# Redesigning a minibinder for a bacterial EVE domain-containing protein

The target was a bacterial EVE domain-containing protein.

Target sequence: MNQIWLFKTEPDSFSLQDLQRASGQTTGWDGVRNFQARNRLRDEIQQGDRVLIYHSSCAQPAIVGEAEVVSAPYPDPSQFDHQHAGHDPRSQPDEPRWYQVDVRFLNAFANPLTLSAIKQHPEFADMELVIRPRLSIQKISDRQYQQILQLCTPQPAPA

Starting minibinder: MSLDEKPRASSEDSPDRAIERRVRRARREGRNSPEDVREVVEEVAEELKREYEGESEEMKRATVEAIEYILRRAGGFSEEIIEAVREVFER

Backbone model:
């Protein structure tokens, strides 16, 4: 069964548009250094799962589009690179601490759903984006996903 | 494997980065004394402790170790201030 996740990125570092322009419209989602988020990547996320891309730490934080998980979890190579900010000297190649998955671009929303709009909708009060605002790999329920899609797509003319 | 050096994941949930950013902001605002920096570190550590409430002791210890490593690498933090993070988590 396909699950829905929300992945946070800082668009000055890597935006949805960067994903769209990447080779094969695909990237390894590296740089997770929170153990709660790591456990989700390593233990819960599955190939075929849907990902909402959230732009954080910017002028208008928002859900901006969708991607698909296209790999099993595997070690994040930056943990072994002494020159990378993500280097972790306690990580061993046979006991890696940090994981990533590959994601492929699916869709850019015509109407990004801003954090401020999310906070104004009572149906999102239990959404992890509201109650666990710092976590960078979050779960989205099927109901929340359908409501997000309704808000992010162009609406037909009012009856 | 990507050759791109920029991380894709947001770092806002990286506990070590939270402390580093908060201290850097406090220093820009004129809070530069060792006591000011310790106070800021302890405030953020308490916030992180609450976020990790209910996680395993192994995960808490691994998180503290990661924070200590990054703060030592960043420089500008005395060992007493770095040890304060562990003390908060162990309370």
């Amino acid at each position: 069964m396909n699950q829905i996740w929300l992945f946070k990125t800082e668009p000055d570092s890597f935006s949805l548009q960067d994903l769209q322009r990447a080779s094969g419209q695909t990237t390894g989602w590296d740089g997770v250094r929170n153990f709660q988020a790591r456990n989700r990547l390593r233990d819960e996320i599955q190939q075929g799962d849907r990902v909402l891309i959230y732009h954080s730490s910017c002028a208008q934080p928002a859900i901006v589009g969708e991607a698909e998980v296209v790999s099993a979890p595997y070690p994040d190579p930056s943990q072994f690179d002494h020159q990378h900010a993500g280097h972790d000297p306690r990580s061993q190649p046979d006991e890696p601490r940090w994981y990533q998955v590959d994601v492929r671009f699916l869709n850019a929303f015509a109407n990004p759903l801003t954090l401020s709009a999310i906070k104004q909708h009572p149906e999102f009060a239990d959404m992890e984006l509201v109650i666990r605002p710092r976590l960078s790999i979050q779960k989205i329920s099927d109901r929340q996903y359908q409501q997000i899609l309704q808000l992010c797509t162009p609406q037909p003319a009012p009856a | 494997m990507s050759l791109d050096e920029k991380p894709r994941a947001s770092s806002e949930d990286s506990p070590d980065r939270a402390i580093e950013r908060r201290v850097r902001r406090a220093r820009r605002e004129g809070r530069n004394s060792p006591e000011d920096v310790r106070e800021v570190v302890e405030e953020v550590a308490e916030e992180l402790k609450r976020e990790y409430e209910g996680e395993s002791e192994e995960m808490k210890r691994a998180t503290v170790e990661a924070i200590e490593y990054i703060l030592r690498r960043a420089g500008g933090f005395s060992e007493e201030i770095i040890e304060a993070v562990r003390e908060v988590f162990e309370r």

All structures and outcomes here were computed rather than measured, so real binding may differ.

## R73Q

We begin in the binder's third helix, where Arg73 only grazed the target's Ala85 and His87. The R73Q variant's predicted affinity seemed about the same as that of the starting design. Glutamine found no lasting contact, suggesting that little had depended on this position. The starting design remained the incumbent, our best so far.

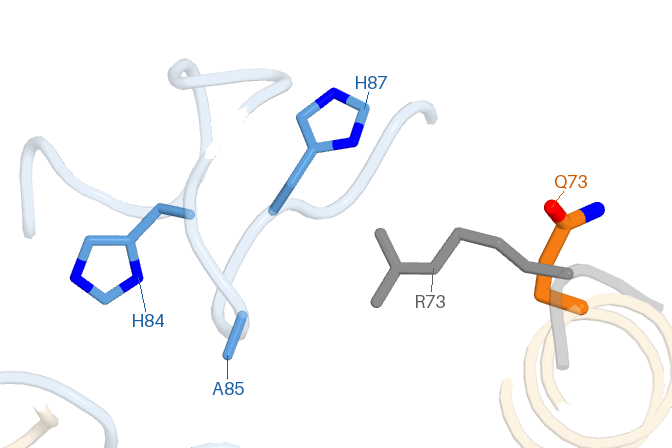
R73Q near the target's His84, Ala85 and His87, with the old side chain gray, the new one orange and target residues blue. Only one of the repeated predictions is pictured each time, with dashes for its possible hydrogen bonds; a bond that most other predictions lack is treated as absent in the text.

## A66Y

On the same helix, Ala66 just brushed the target's Arg90. The A66Y variant showed far better predicted binding and became the incumbent. Tyrosine packed against the target's Arg33 and Asp88, probably filling space that a methyl group could not. Nearby, binder Glu65 gained a salt bridge to target Arg90, and binder Tyr69 a hydrogen bond to target His87.

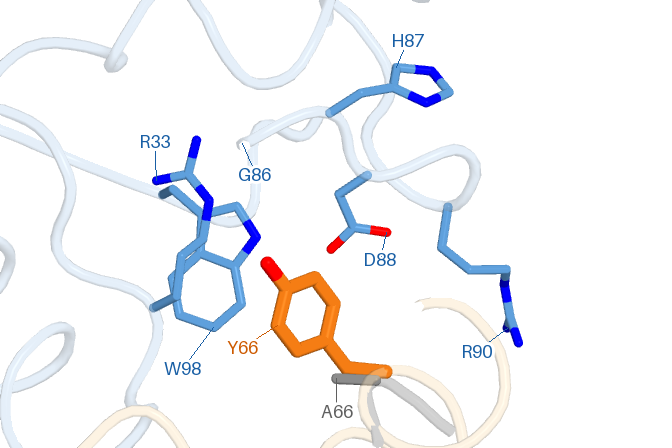
A66Y among the target's Arg33, His87, Asp88 and Arg90.

## A18F

In the binder's first helix, Ala18 scarcely reached the target's Arg134. With A18F swapped in, the binder ended up stronger in the prediction, and the change was kept. Phenylalanine lay against that arginine, whose long side chain plausibly offered packing surface to a residue large enough to reach it.

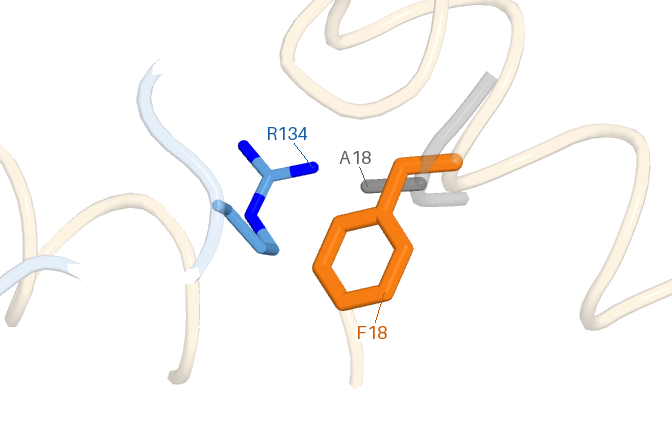
A18F beside the target's Arg134.

## A9Y, D13H and Y66G

This round combined three changes. In the binder's opening loop, Ala9 shared a backbone hydrogen bond with target Asp30, and Asp13 hydrogen-bonded to target Asn34 and Ser136. Binder Tyr66 rested on target Arg33 and Asp88. Relative to the incumbent, the variant with A9Y, D13H and Y66G was predicted to bind far worse, and it was dropped. It could not be placed reliably on the target. Crowding in the loop or loss of the ring at position 66 might explain this, but no single change could be blamed.

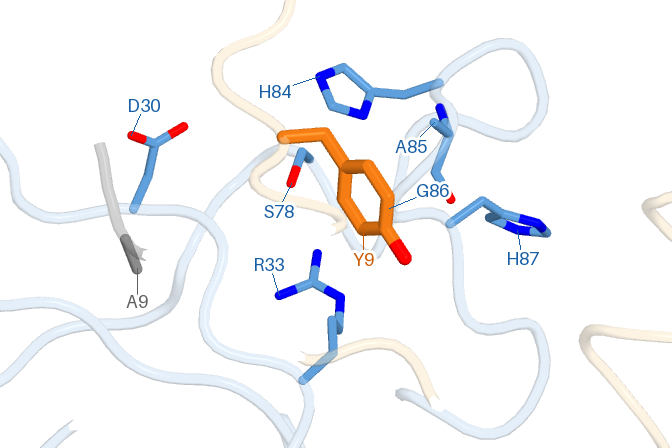
A9Y, with the variant overlaid on the earlier design's pose, near the target's Asp30, Arg33 and His84.

## Y52Q

Tyr52, in the binder's second helix, hydrogen-bonded to the target's Asn34. The Y52Q variant's computed affinity appeared lower than that of the incumbent, which stayed. Glutamine lost that bond and only skimmed target Phe35, while binder Glu55 lost its hydrogen bond to target Gln36. A flexible polar side chain may have filled this spot less well than the ring.

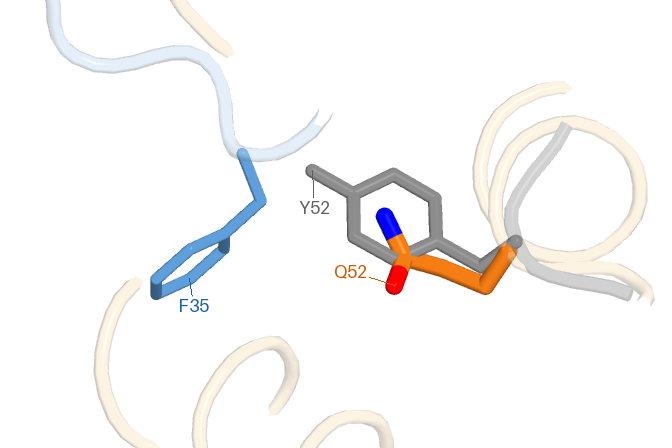
Y52Q near the target's Phe35, with the old binder overlaid on the new pose.

## E20I, A62D and I81D

Of these three binder positions, only Ala62, in the third helix, sat against the target, at Phe35. Glu20 in the first helix and Ile81 in the fourth had no stable contact. The variant carrying E20I, A62D and I81D showed far better modelled binding, and all three changes went forward. Asp62 kept the packing and added a salt bridge to target Arg97, while the other two stayed off the interface. That charge pairing was the likeliest explanation, though A62D was never tested alone.

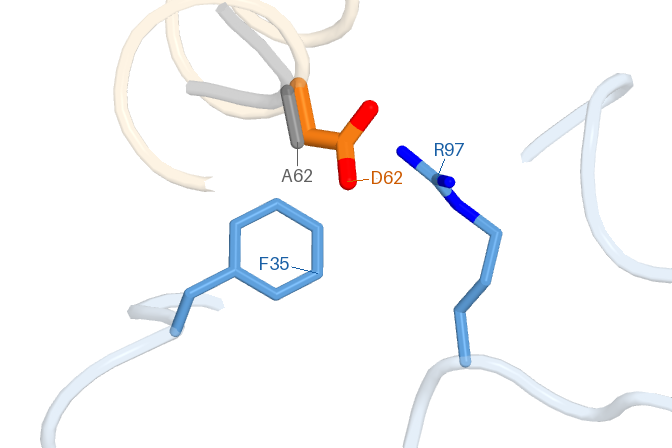
A62D with the target's Phe35 and Arg97.

## M1Y

At the binder's tip, Met1 leaned on the target's Ala85. Swapping in M1Y left predicted binding much like the incumbent's, so methionine stayed. Tyrosine held no steady contact, which suggested that this end of the chain contributed little.

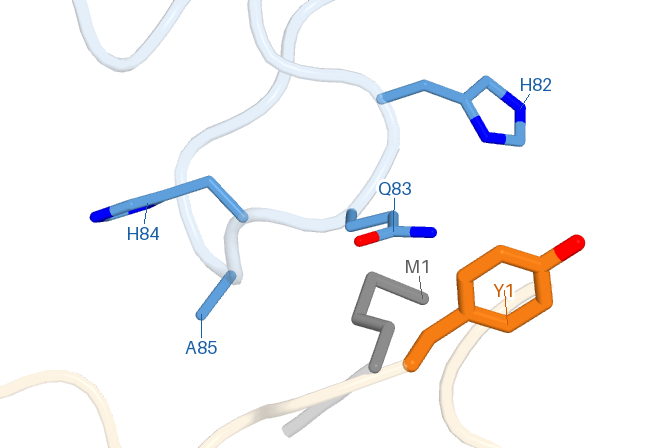
M1Y near the target's His82, Gln83, His84 and Ala85.

## P7H

Further along the binder's loop, Pro7 lay against the target's Asp30. Relative to the incumbent, P7H was expected to bind about the same, and it was not adopted. Histidine touched target Gly31 instead, and binder Arg8 gained a salt bridge to target Asp30. Apparently it was an even trade.

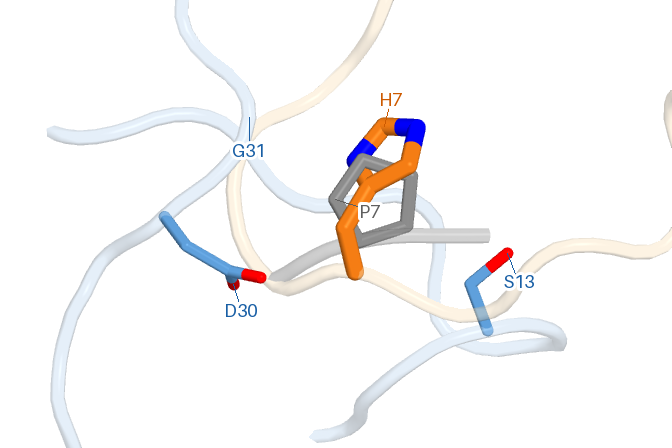
P7H beside the target's Ser13, Asp30 and Gly31.

## M59W

Met59, in the binder's third helix, nestled against the target's Phe35 and Gln36. The M59W variant's predicted affinity seemed far lower than the incumbent's, and it was discarded. Tryptophan touched the same two residues, but binder Glu51 and Tyr52 lost their hydrogen bonds to target Gln36 and Asn34, respectively. The rigid, bulky ring may have displaced the neighbouring helix.

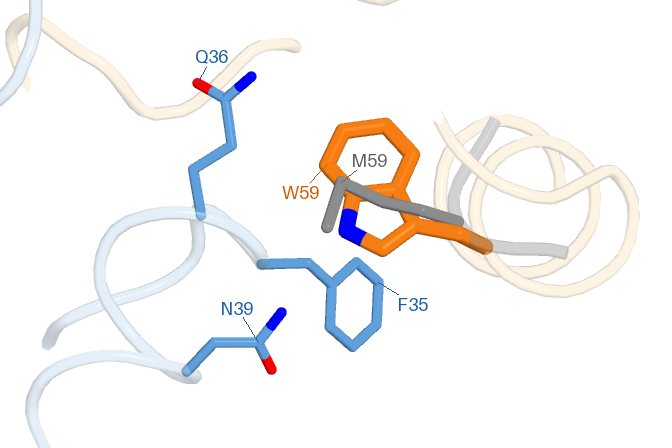
M59W with the target's Phe35, Gln36 and Asn39.

## Y52D

By now, binder Tyr52 both hydrogen-bonded to target Asn34 and packed against target Gln36. The Y52D variant showed far poorer predicted binding, so tyrosine remained. Aspartate made no persistent contact, and binder Glu55 also let go of target Gln36. A short, charged side chain probably could not replace the ring's packing surface.

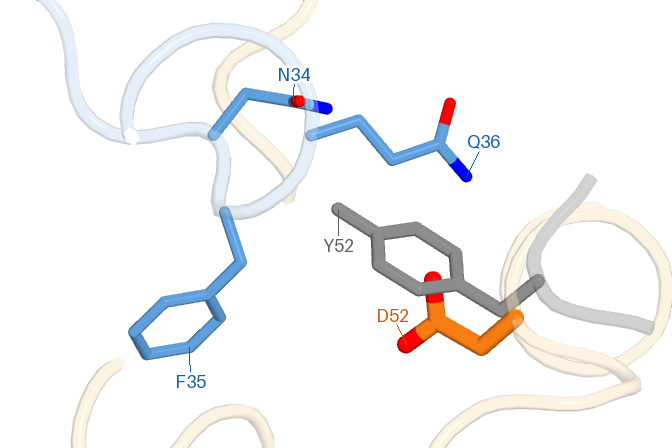
Y52D near the target's Asn34, Phe35 and Gln36.

## F18E

Binder Phe18 still rested on the target's Arg134. With F18E swapped in, the design was computed to bind much like the incumbent, which was retained. Glutamate packed against the same arginine, though no salt bridge appeared. Taken with the alanine result, this suggested that reach mattered more than aromatic character.

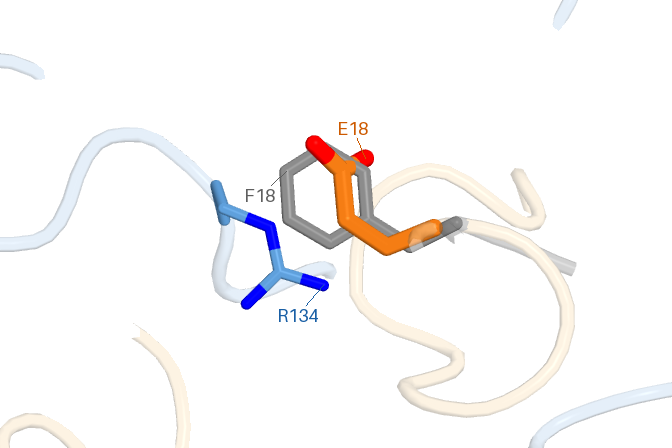
F18E beside the target's Arg134.

## E5Y

In the binder's opening loop, Glu5 touched and hydrogen-bonded to the target's His84. Relative to the incumbent, E5Y was predicted to bind about equally, and it was set aside. Tyrosine lay along target His84 and Ala85, the extra packing perhaps offsetting the lost bond.

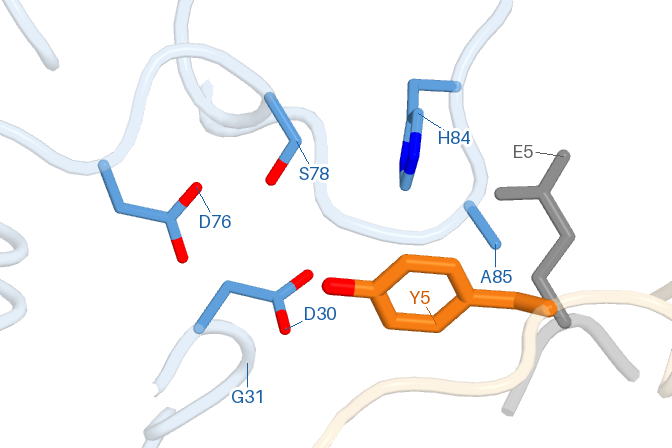
E5Y near the target's Asp30, His84 and Ala85.

## S2W, E65W and Y66K

Before this round, Ser2 in the binder's loop had no regular partner, and binder Glu65 formed a salt bridge with target Arg90. Binder Tyr66 packed against target Arg33 and Asp88 and hydrogen-bonded to the backbone of target His87. The variant with S2W, E65W and Y66K showed poorer modelled binding and was not kept. On the target, the new Trp2 reached Ala85, Trp65 met Pro89 and Arg90, and Lys66 touched Arg33 and Trp98. Losing the original salt bridge and the tyrosine plausibly outweighed these gains, though the effects could not be separated.

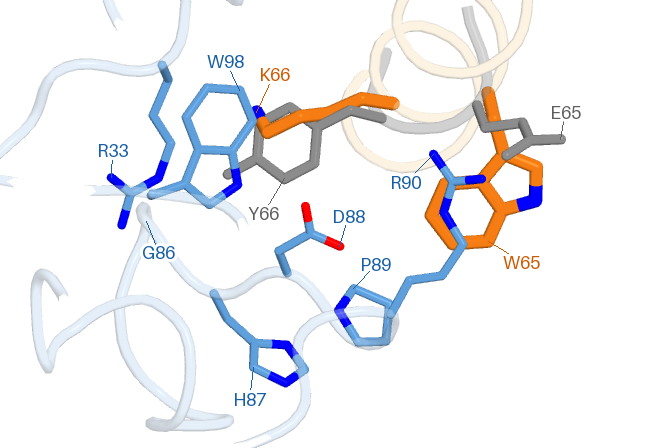
Y66K and E65W among the target's Arg33, Asp88, Pro89, Arg90 and Trp98.

## Y52S

We return to binder Tyr52 and its target partners, Asn34 and Gln36. Swapping in Y52S gave a binder predicted to be weaker, and the incumbent stood. Serine made only glancing contact with Gln36, and binder Glu55 and Met59 stopped packing there too. A hydroxyl without the ring's reach was apparently insufficient.

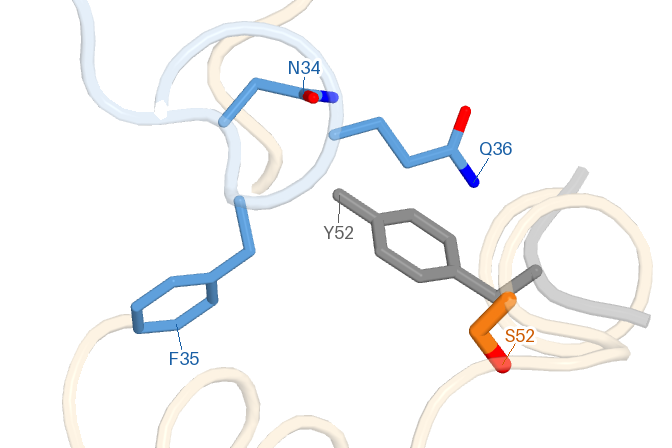
Y52S near the target's Asn34, Phe35 and Gln36.

## Y52L

This round replaced the same tyrosine, with its bond to target Asn34 and packing against target Gln36. The Y52L variant's predicted affinity seemed level with the incumbent's, and tyrosine was retained. Leucine kept the packing without the bond. Since glutamine, aspartate and serine had all fared worse, hydrophobic bulk probably counted for more here than hydrogen bonding.

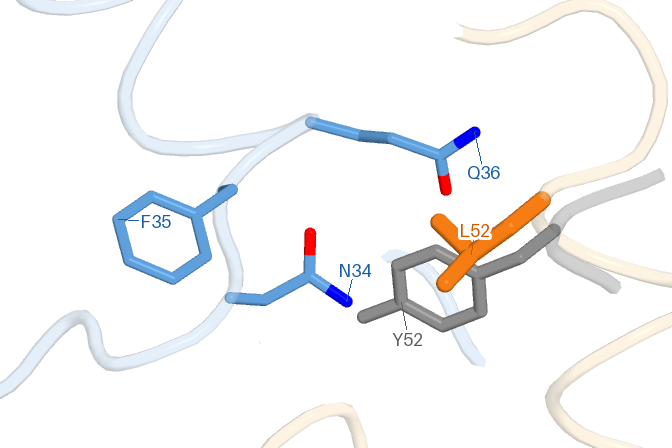
Y52L near the target's Asn34, Phe35 and Gln36.

## What the target wanted from a binder

The best design overall carried A18F, E20I, A62D, A66Y and I81D. Its interface was modelled with confidence, and it was predicted to bind far better than the start.

Final sequence: MSLDEKPRASSEDSPDRFIIRRVRRARREGRNSPEDVREVVEEVAEELKREYEGESEEMKRDTVEYIEYILRRAGGFSEEDIEAVREVFER

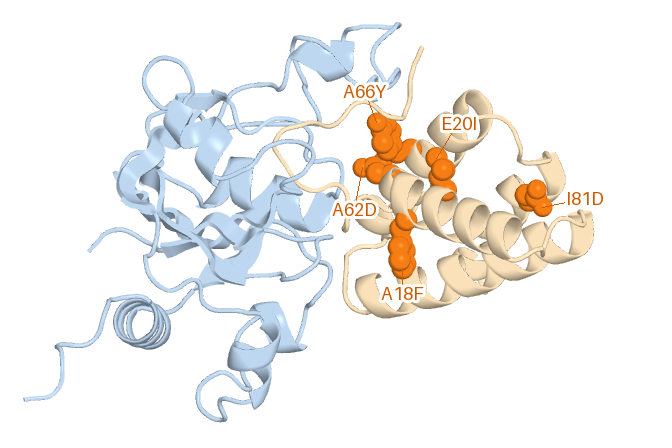
The whole final complex, with the target pale blue, the binder pale orange and side chains that differ from the start as orange spheres.

The favored designs kept binder Arg8 through Asp13 as a loop hydrogen-bonded to the target's Lys8, Glu10, Asp30, Asn34 and Ser136, although none of those binder positions was tested alone. Changes at binder positions 1, 5 and 7 made little difference.

On the binder's helices, the predictions favored tyrosine at 66 against target Arg33 and Asp88, a side chain at 18 long enough to reach target Arg134, and tyrosine or leucine at 52 against target Gln36. They also favored flexible methionine at 59 and, probably, an acid at 62 facing target Arg97. They argued against small or strongly polar residues at 52, tryptophan at 59, and the combinations that gave up Tyr66.